Scientist: The target is a DUF4168 domain-containing protein: MKKLLLTLTFAVFCISSYAQENYQDRLTNYFIRAATQEFDLNKRQQRKIANARTEMAETYMETAQRQKKFLITEDGKNERNLAANKKYYDALSDIIDRPFSEIQPFLNRMRIELKNVK

The starting minibinder is: DISYEELARLSRLFFKELSASGATSKEEQEKLLDEFMEKQRDKLSPESASRVRAVFQNMLDMMEAFA

Predicted complex (target, then binder):
């Protein structure tokens, strides 16, 4: 009886973690496909954008973990996240080779479309 | 075109207001962002306001994703 409950609990946890990773992959793939169509990106540009997006996400993950451990203040977290966000947006403009004003409408559309990705 | 220094100043103001509000839901936080941007309307060009809003909205989205 208790072995079965522990096994089911572990299996549910593993399935949930796998599903979340697959969802994040689907979001990233959707974003890259859409950006490629919008801006006619080559594979090198696609890879650079994926890397820039990952770097920004790693910063948000790190600052959240440090705040939970009381290793930085909320202000310190927000400052680091702001810098990462600006770096990401500057990188998008550089990689796509367009001013941010031409990219922003696409990013606004992605906020809506990514909500619909299963 | 908004300088990084001005963006950082606005960020500190917005997140201070967000923290003081106690807003925990994304909907409440987005409402506060809209109200904040309305207060900045006369102080920023339309282009700068649009960029500031985009940056702060993405910060809310990312913070939710990694909370």
């Amino acid at each position: 009886m208790k072995k079965l409950l522990l096994t089911l609990t572990f299996a549910v946890f593993c399935i949930s973690s796998y599903a979340q990773e697959n969802y994040q992959d689907r979001l990233t793939n959707y974003f890259i496909r859409a950006a490629t169509q919008e801006f006619d990106l080559n594979k090198r540009q696609q890879r650079k954008i994926a890397n820039a997006r990952t770097e920004m996400a790693e910063t948000y993950m790190e600052t959240a973990q440090r705040q939970k451990k009381f290793l930085i203040t909320e202000d310190g977290k927000n400052e680091r996240n702001l810098a990462a966000n600006k770096k990401y947006y500057d990188a998008l403009s550089d990689i796509i080779d367009r001013p941010f004003s031409e990219i922003q409408p696409f990013l606004n559309r992605m906020r809506i479309e990514l909500k619909n990705v299963k | 075109d908004i300088s990084y220094e001005e963006l950082a100043r606005l960020s500190r103001l917005f997140f201070k207001e967000l923290s003081a509000s106690g807003a925990t839901s994304k909907e409440e936080q987005e409402k506060l962002l809209d109200e904040f941007m309305e207060k900045q309307r006369d102080k920023l060009s339309p282009e700068s306001a649009s960029r500031v809003r985009a940056v702060f909205q993405n910060m809310l989205d990312m913070m939710e994703a990694f909370a």

All structures and binding changes here are computed predictions, unconfirmed by measurement.

Is M59N with M63H predicted to make the binder less effective at binding?

Colleague: Yes, it is predicted to be far less effective. In the starting design, Met59 rests against the target's Asn81, Leu82 and Asn85, and Met63 against its Tyr60. The mutant has no reliable placement, so its contacts are unknown. Losing two flexible, nonpolar side chains may leave this surface poorly covered.

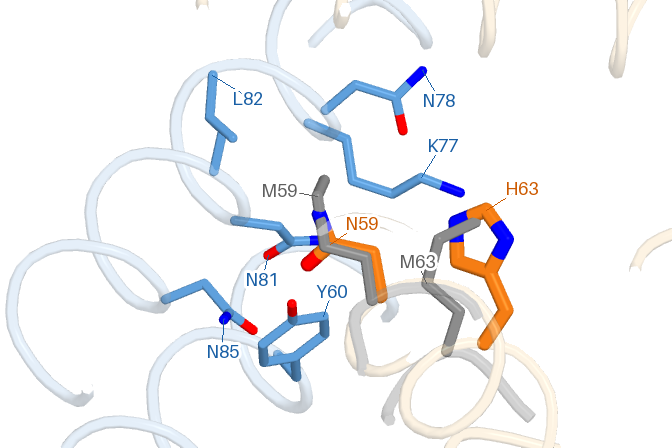
M59N and M63H overlaid on the earlier pose, with old side chains gray, new ones orange, and target residues including Tyr60, Asn81 and Leu82 blue. The close-ups each come from a single predicted structure, whose polar contacts are dashed; the discussion ignores those that don't recur across predictions.

Scientist: Predict the consequence of R12H and M62V for target engagement.

Colleague: Much weaker engagement is expected. The binder's Arg12 only grazes target Glu79, but its Met62 nestles against target Met56, Ala57 and Tyr60. No convincing complex emerges for the mutant. Short, branched valine plausibly cannot reach that patch, though either substitution could contribute.

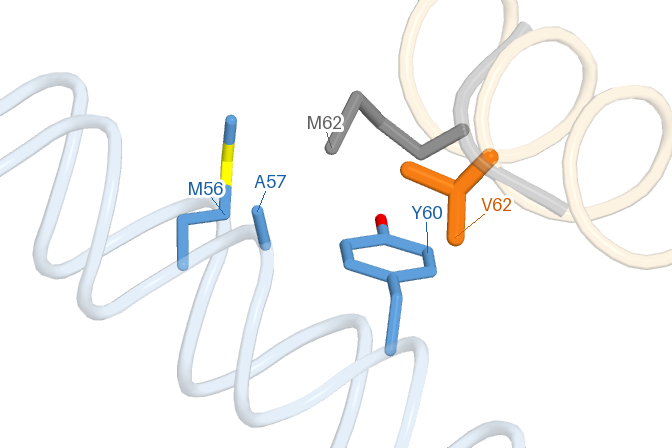
M62V overlaid on the earlier pose, beside target Met56, Ala57 and Tyr60.

Scientist: Is the Y4D, M59W mutant expected to bind more tightly or more loosely than the current lead?

Colleague: Far more loosely, by prediction. Binder Tyr4 covers target Leu82, Ala83 and Lys86, whereas Asp4 offers only a salt bridge to that lysine. Bulky Trp59 leaves methionine's partners for target Tyr60. The binder shifts, its Leu7 losing target Leu82 and its Val55 losing target Asn85.

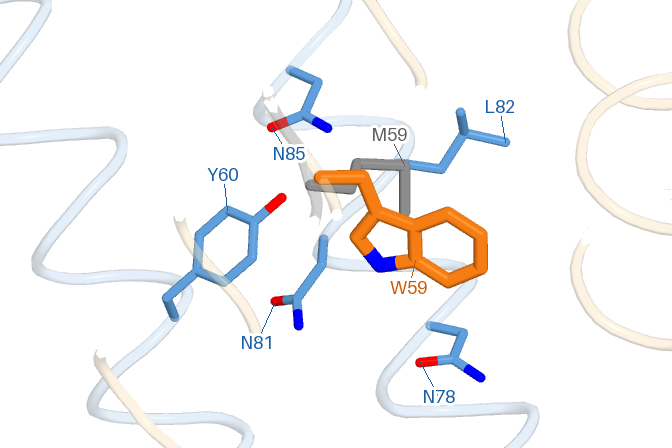
M59W with target Tyr60, Asn81, Leu82 and Asn85.

Scientist: Following L7Y and F66Y, how does the binder compare with the current lead?

Colleague: It is predicted to bind worse. Binder Tyr7 keeps leucine's contact with target Leu82 and adds Lys86. Binder Tyr66 still lies against target Ala57, Tyr60 and Met61, and gains a hydrogen bond to Gln24. The binder's Ala54 does lose its backbone hydrogen bond to target Tyr89, but the contacts do not clearly explain the decline.

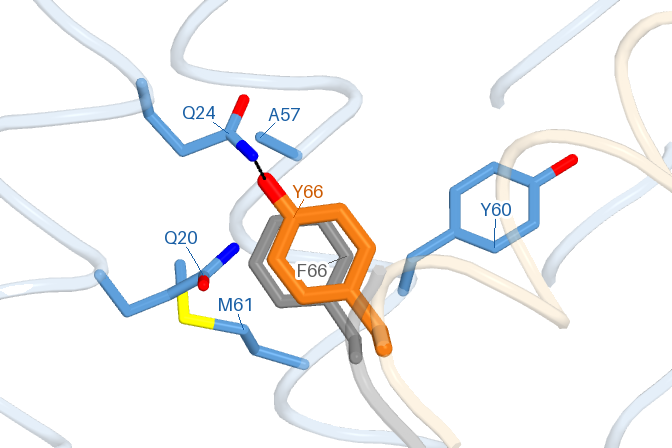
F66Y with target Gln24, Ala57, Tyr60 and Met61.

Scientist: Is the E30Q, A54Q mutant predicted to bind less well?

Colleague: Yes, much weaker binding is predicted. Neutralizing binder Glu30, on the second helix, removes its salt bridge to target Arg111. On the third helix, Gln54 meets target Leu107, giving up alanine's contacts with Tyr89 and Gln104. That new contact seems poor compensation.

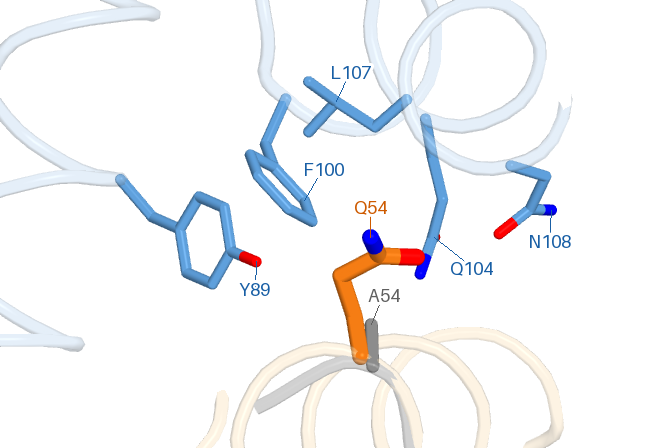
A54Q with target Tyr89, Gln104 and Leu107.

Scientist: Are L7I and F15Y expected to render the binder less effective?

Colleague: Yes, far less in the predictions. On the binder's first helix, Leu7 touches target Leu82 and Phe15 touches target Asn78. Moving a branch and adding a hydroxyl look conservative, yet the mutant finds no dependable binding position, leaving the cause unclear.

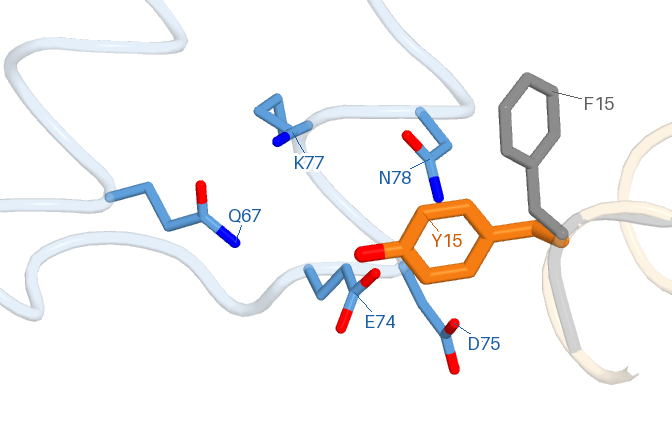
F15Y overlaid on the earlier pose, near target Lys77 and Asn78.

Scientist: What would Y4W and S50N do to target engagement?

Colleague: They are predicted to strengthen it, so this mutant becomes the current lead. Binder Trp4 covers target Leu82, Ala83 and Lys86 as tyrosine does, perhaps more fully with its larger ring. Binder Asn50 only brushes target Gln104, where serine makes a hydrogen bond, and binder Met59 trades target Asn85 for Asn78. Neither substitution can be credited alone.

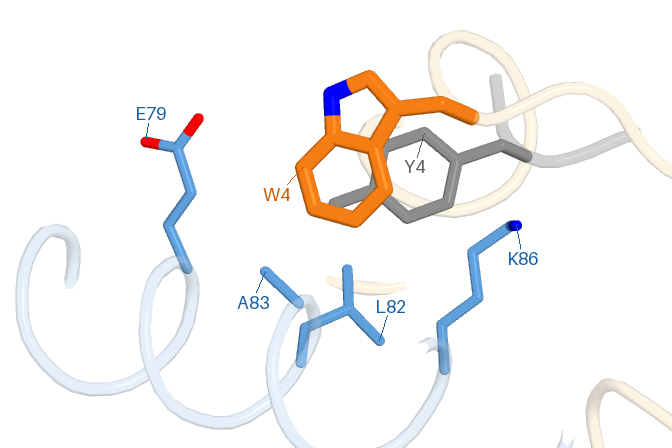
Y4W with target Glu79, Leu82, Ala83 and Lys86.

Scientist: With F15K and F66Y, is predicted binding tighter or looser than the current lead's?

Colleague: Much looser, as modelled. Binder Lys15 hardly reaches target Asn78, which phenylalanine rests on. Binder Tyr66 keeps target Ala57, Tyr60 and Met61 but loses Gln20 and Gln24, which the lead's ring touches. Both mutants containing F66Y decline, so its hydroxyl may be unwelcome, although each carries another substitution.

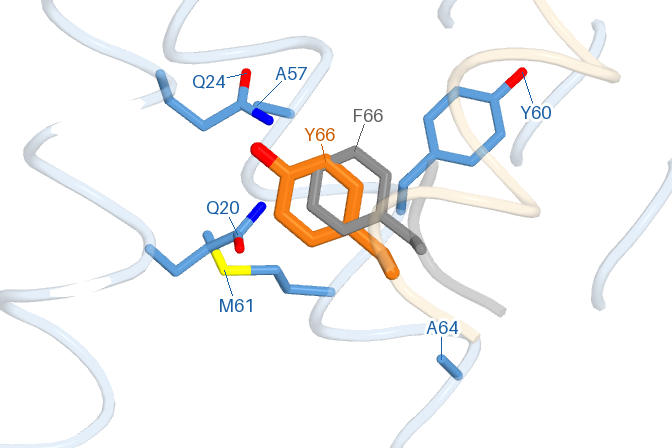
F66Y with target Gln20, Gln24, Ala57, Tyr60 and Met61.

Scientist: How does the binder compare after N50E and A67Y?

Colleague: It is predicted to bind far worse. Binder Glu50, like asparagine, skims target Gln104. The binder's terminal Ala67 scarcely meets target Lys68, while Tyr67 leans on target Ala64 and Lys77 and hydrogen-bonds to Gln67 and the Ala64 backbone. However, binder Asp61 loses its salt bridge to target Arg111, which may outweigh those gains.

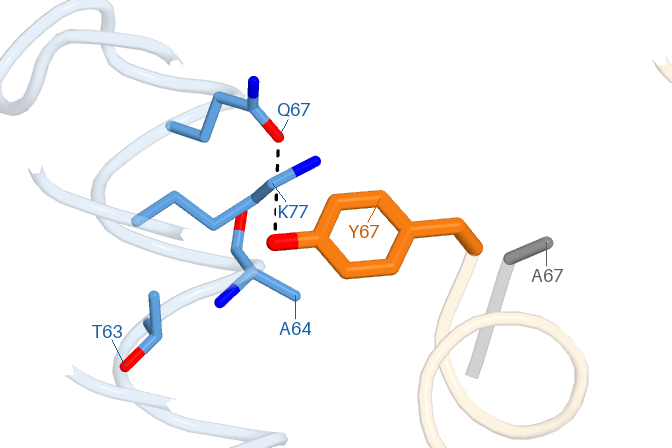
A67Y with target Ala64, Gln67 and Lys77.

Scientist: Is weaker binding predicted for R51Y with M59Q?

Colleague: No, better binding is expected, and both substitutions join the current lead. Binder Tyr51 replaces arginine's salt bridge to target Asp90 with a hydrogen bond, keeps Phe100 and adds Tyr89. Binder Gln59 now lies against target Tyr60, which binder Met63 releases, and hydrogen-bonds to the backbone of target Asn78. Each combines packing with a polar bond, which may suit these partly aromatic, partly polar surfaces.

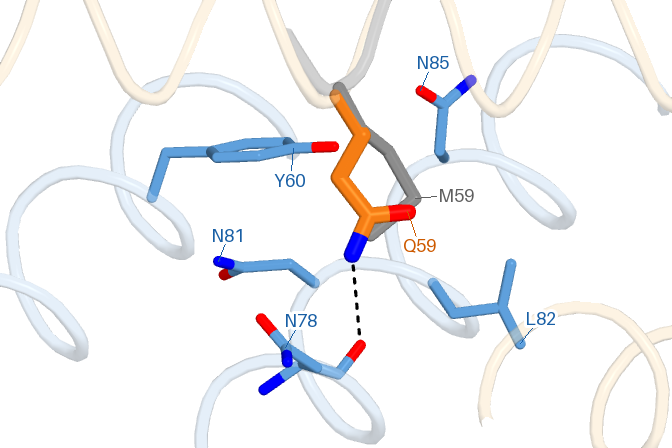
M59Q with target Tyr60, Asn78, Asn81 and Leu82.

Scientist: Is the binder expected to be less effective with L7K and A67D?

Colleague: Yes, predicted binding falls sharply. Binder Leu7 sits against target Leu82 and Lys86, whereas Lys7 merely grazes Leu82. A positive charge probably fits poorly beside a leucine and another lysine. Binder Asp67, like alanine, makes little contact, and binder Glu30 switches its salt bridge from target Arg111 to Lys115.

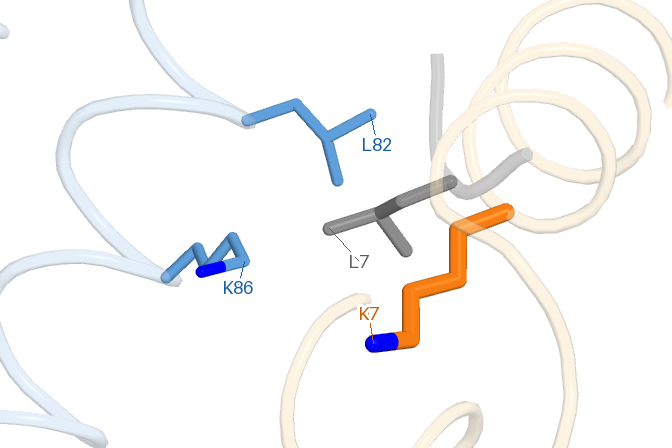
L7K with target Leu82 and Lys86.

Scientist: Predict how N50T and A54M affect engagement.

Colleague: No real change is expected, so the current lead stays. Binder Met54 extends alanine's contact with target Phe100 to Tyr89, Gln104 and Leu107. But binder Thr50 lacks the backbone hydrogen bond that Asn50 makes to target Gln104 in this lead, and binder Tyr51 loses its bond to target Asp90. Gains and losses may cancel.

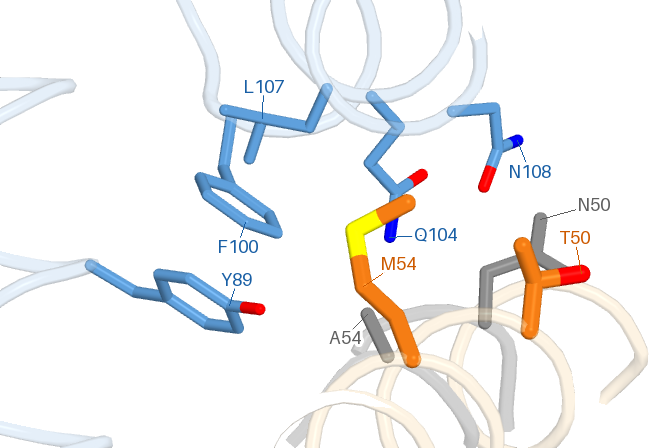
A54M and N50T with target Tyr89, Phe100, Gln104 and Leu107.

Scientist: Is the A54R, Q59F mutant predicted to hold the target more tightly or more loosely?

Colleague: Far more loosely, the predictions say, with no trustworthy structure of the complex. Binder Phe59 has no polar side chain to bond with target Asn78, and binder Arg54 brings bulk and charge where alanine meets target Phe100. Either could be responsible.

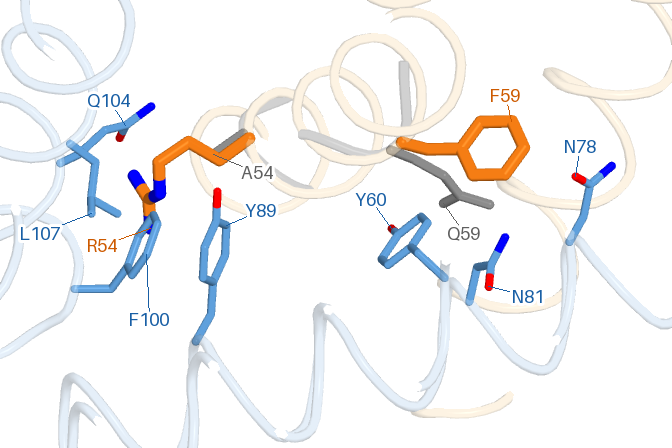
Q59F and A54R overlaid on the earlier pose, with target Tyr60, Asn78 and Phe100.

Scientist: Following Q59D and M63Y, how does binding compare?

Colleague: It is computed to be far worse. Binder Asp59 touches and hydrogen-bonds to target Tyr60, but lacks glutamine's bond to the Asn78 backbone. Binder Tyr63 settles on target Lys77, which methionine only brushes. Aspartate may be too short, or its charge too costly to bury.

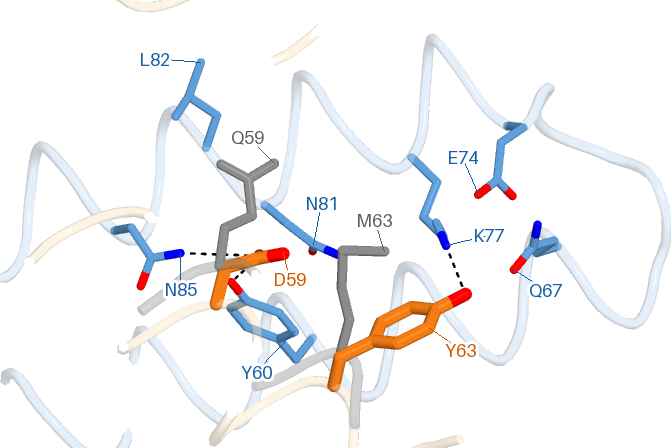
Q59D and M63Y with target Tyr60 and Lys77.

Scientist: Would weaker binding be expected with E30R and A54F?

Colleague: Yes, far weaker binding is predicted. Binder Phe54 spreads beyond target Phe100 to Tyr89, Gln104, Leu107 and Asn108, but binder Tyr51 loses target Tyr89 and Asp90, suggesting crowding. Reversing the charge of binder Glu30 also removes its salt bridge to target Arg111.

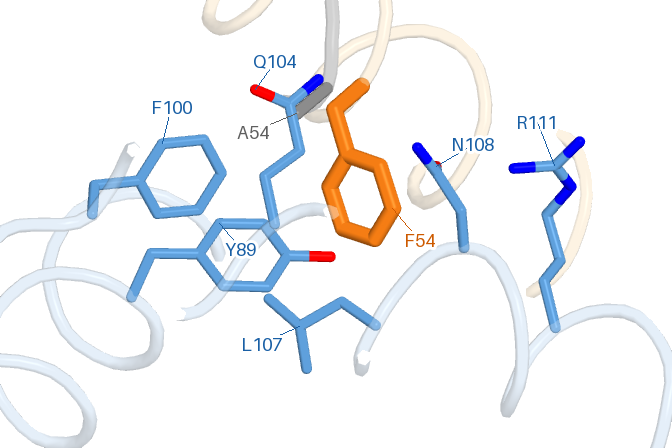
A54F with target Tyr89, Phe100, Gln104, Leu107 and Asn108.

Scientist: Are W4G and M62I expected to make the binder less effective?

Colleague: Yes, by a wide predicted margin. Binder Trp4 spans target Glu79, Leu82, Ala83 and Lys86, while glycine, with no side chain, hardly meets even Lys86. Binder Ile62 keeps target Tyr60 but loses Met56 and Ala57. Reduced nonpolar burial at both sites is the likely cost.

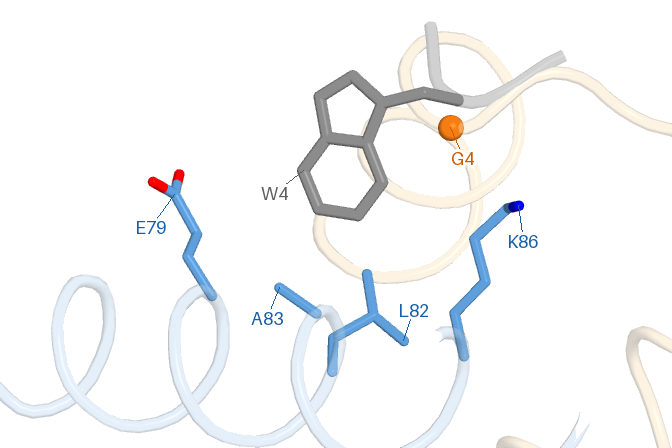
W4G with target Glu79, Leu82, Ala83 and Lys86.

Scientist: What consequence do you predict for L7Y with N50T?

Colleague: Weaker engagement is expected. Binder Tyr7 keeps target Leu82 and Lys86 and hydrogen-bonds to the Leu82 backbone, but binder Trp4 loses target Glu79 and Leu82, as though the rings compete for room. Binder Thr50 touches target Gln104 without the earlier backbone hydrogen bond.

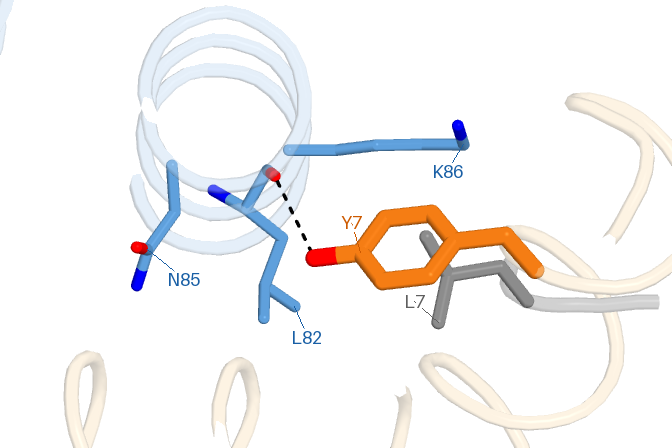
L7Y with target Leu82, Asn85 and Lys86.

Scientist: Where does that leave the design?

Colleague: The best overall carries Y4W, S50N, R51Y and M59Q. It is predicted to bind far better than the start, with a confidently modelled interface: DISWEELARLSRLFFKELSASGATSKEEQEKLLDEFMEKQRDKLSPESANYVRAVFQNQLDMMEAFA

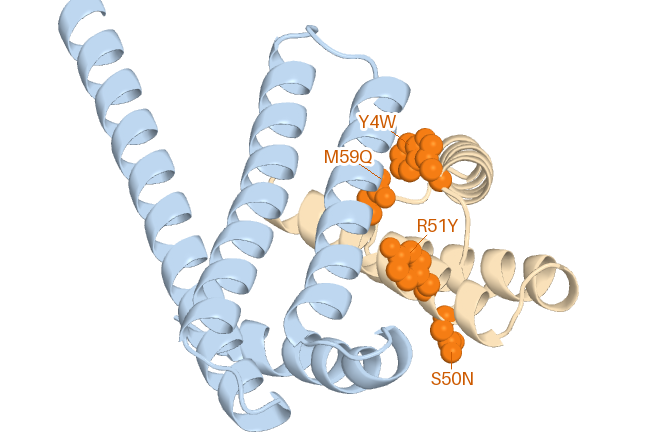
The final complex, with the target pale blue, the binder pale orange and side chains that differ from the start as orange spheres.

Scientist: What does this target want from a binder?

Colleague: The predictions favor a large aromatic at binder position 4 and leucine at 7, covering target Leu82 and Lys86, with phenylalanine at 15 against target Asn78.

The binder's third helix carries most of the interface. There they favor Tyr51 against target Tyr89, Asp90 and Phe100, and Gln59 linking target Tyr60 and Asn78. Binder Val55 and Asn58 hold target Asn85 and Tyr89, while its nonpolar Met62 and Phe66 cover the patch around target Ala57 and Tyr60. Acidic side chains at binder positions 30 and 61 pair with target Arg111.

They disfavor shrinking binder position 4, putting valine or isoleucine at 62, placing lysine at 7 or 15, and removing the acid at 30. Short polar or bulky aromatic side chains at 59 also fare poorly. Position 54 appears to tolerate methionine, but mutants with glutamine, arginine or phenylalanine there decline. Because the substitutions come in pairs, each preference is an inference. Throughout, added contacts often bring no predicted gain when established ones are lost.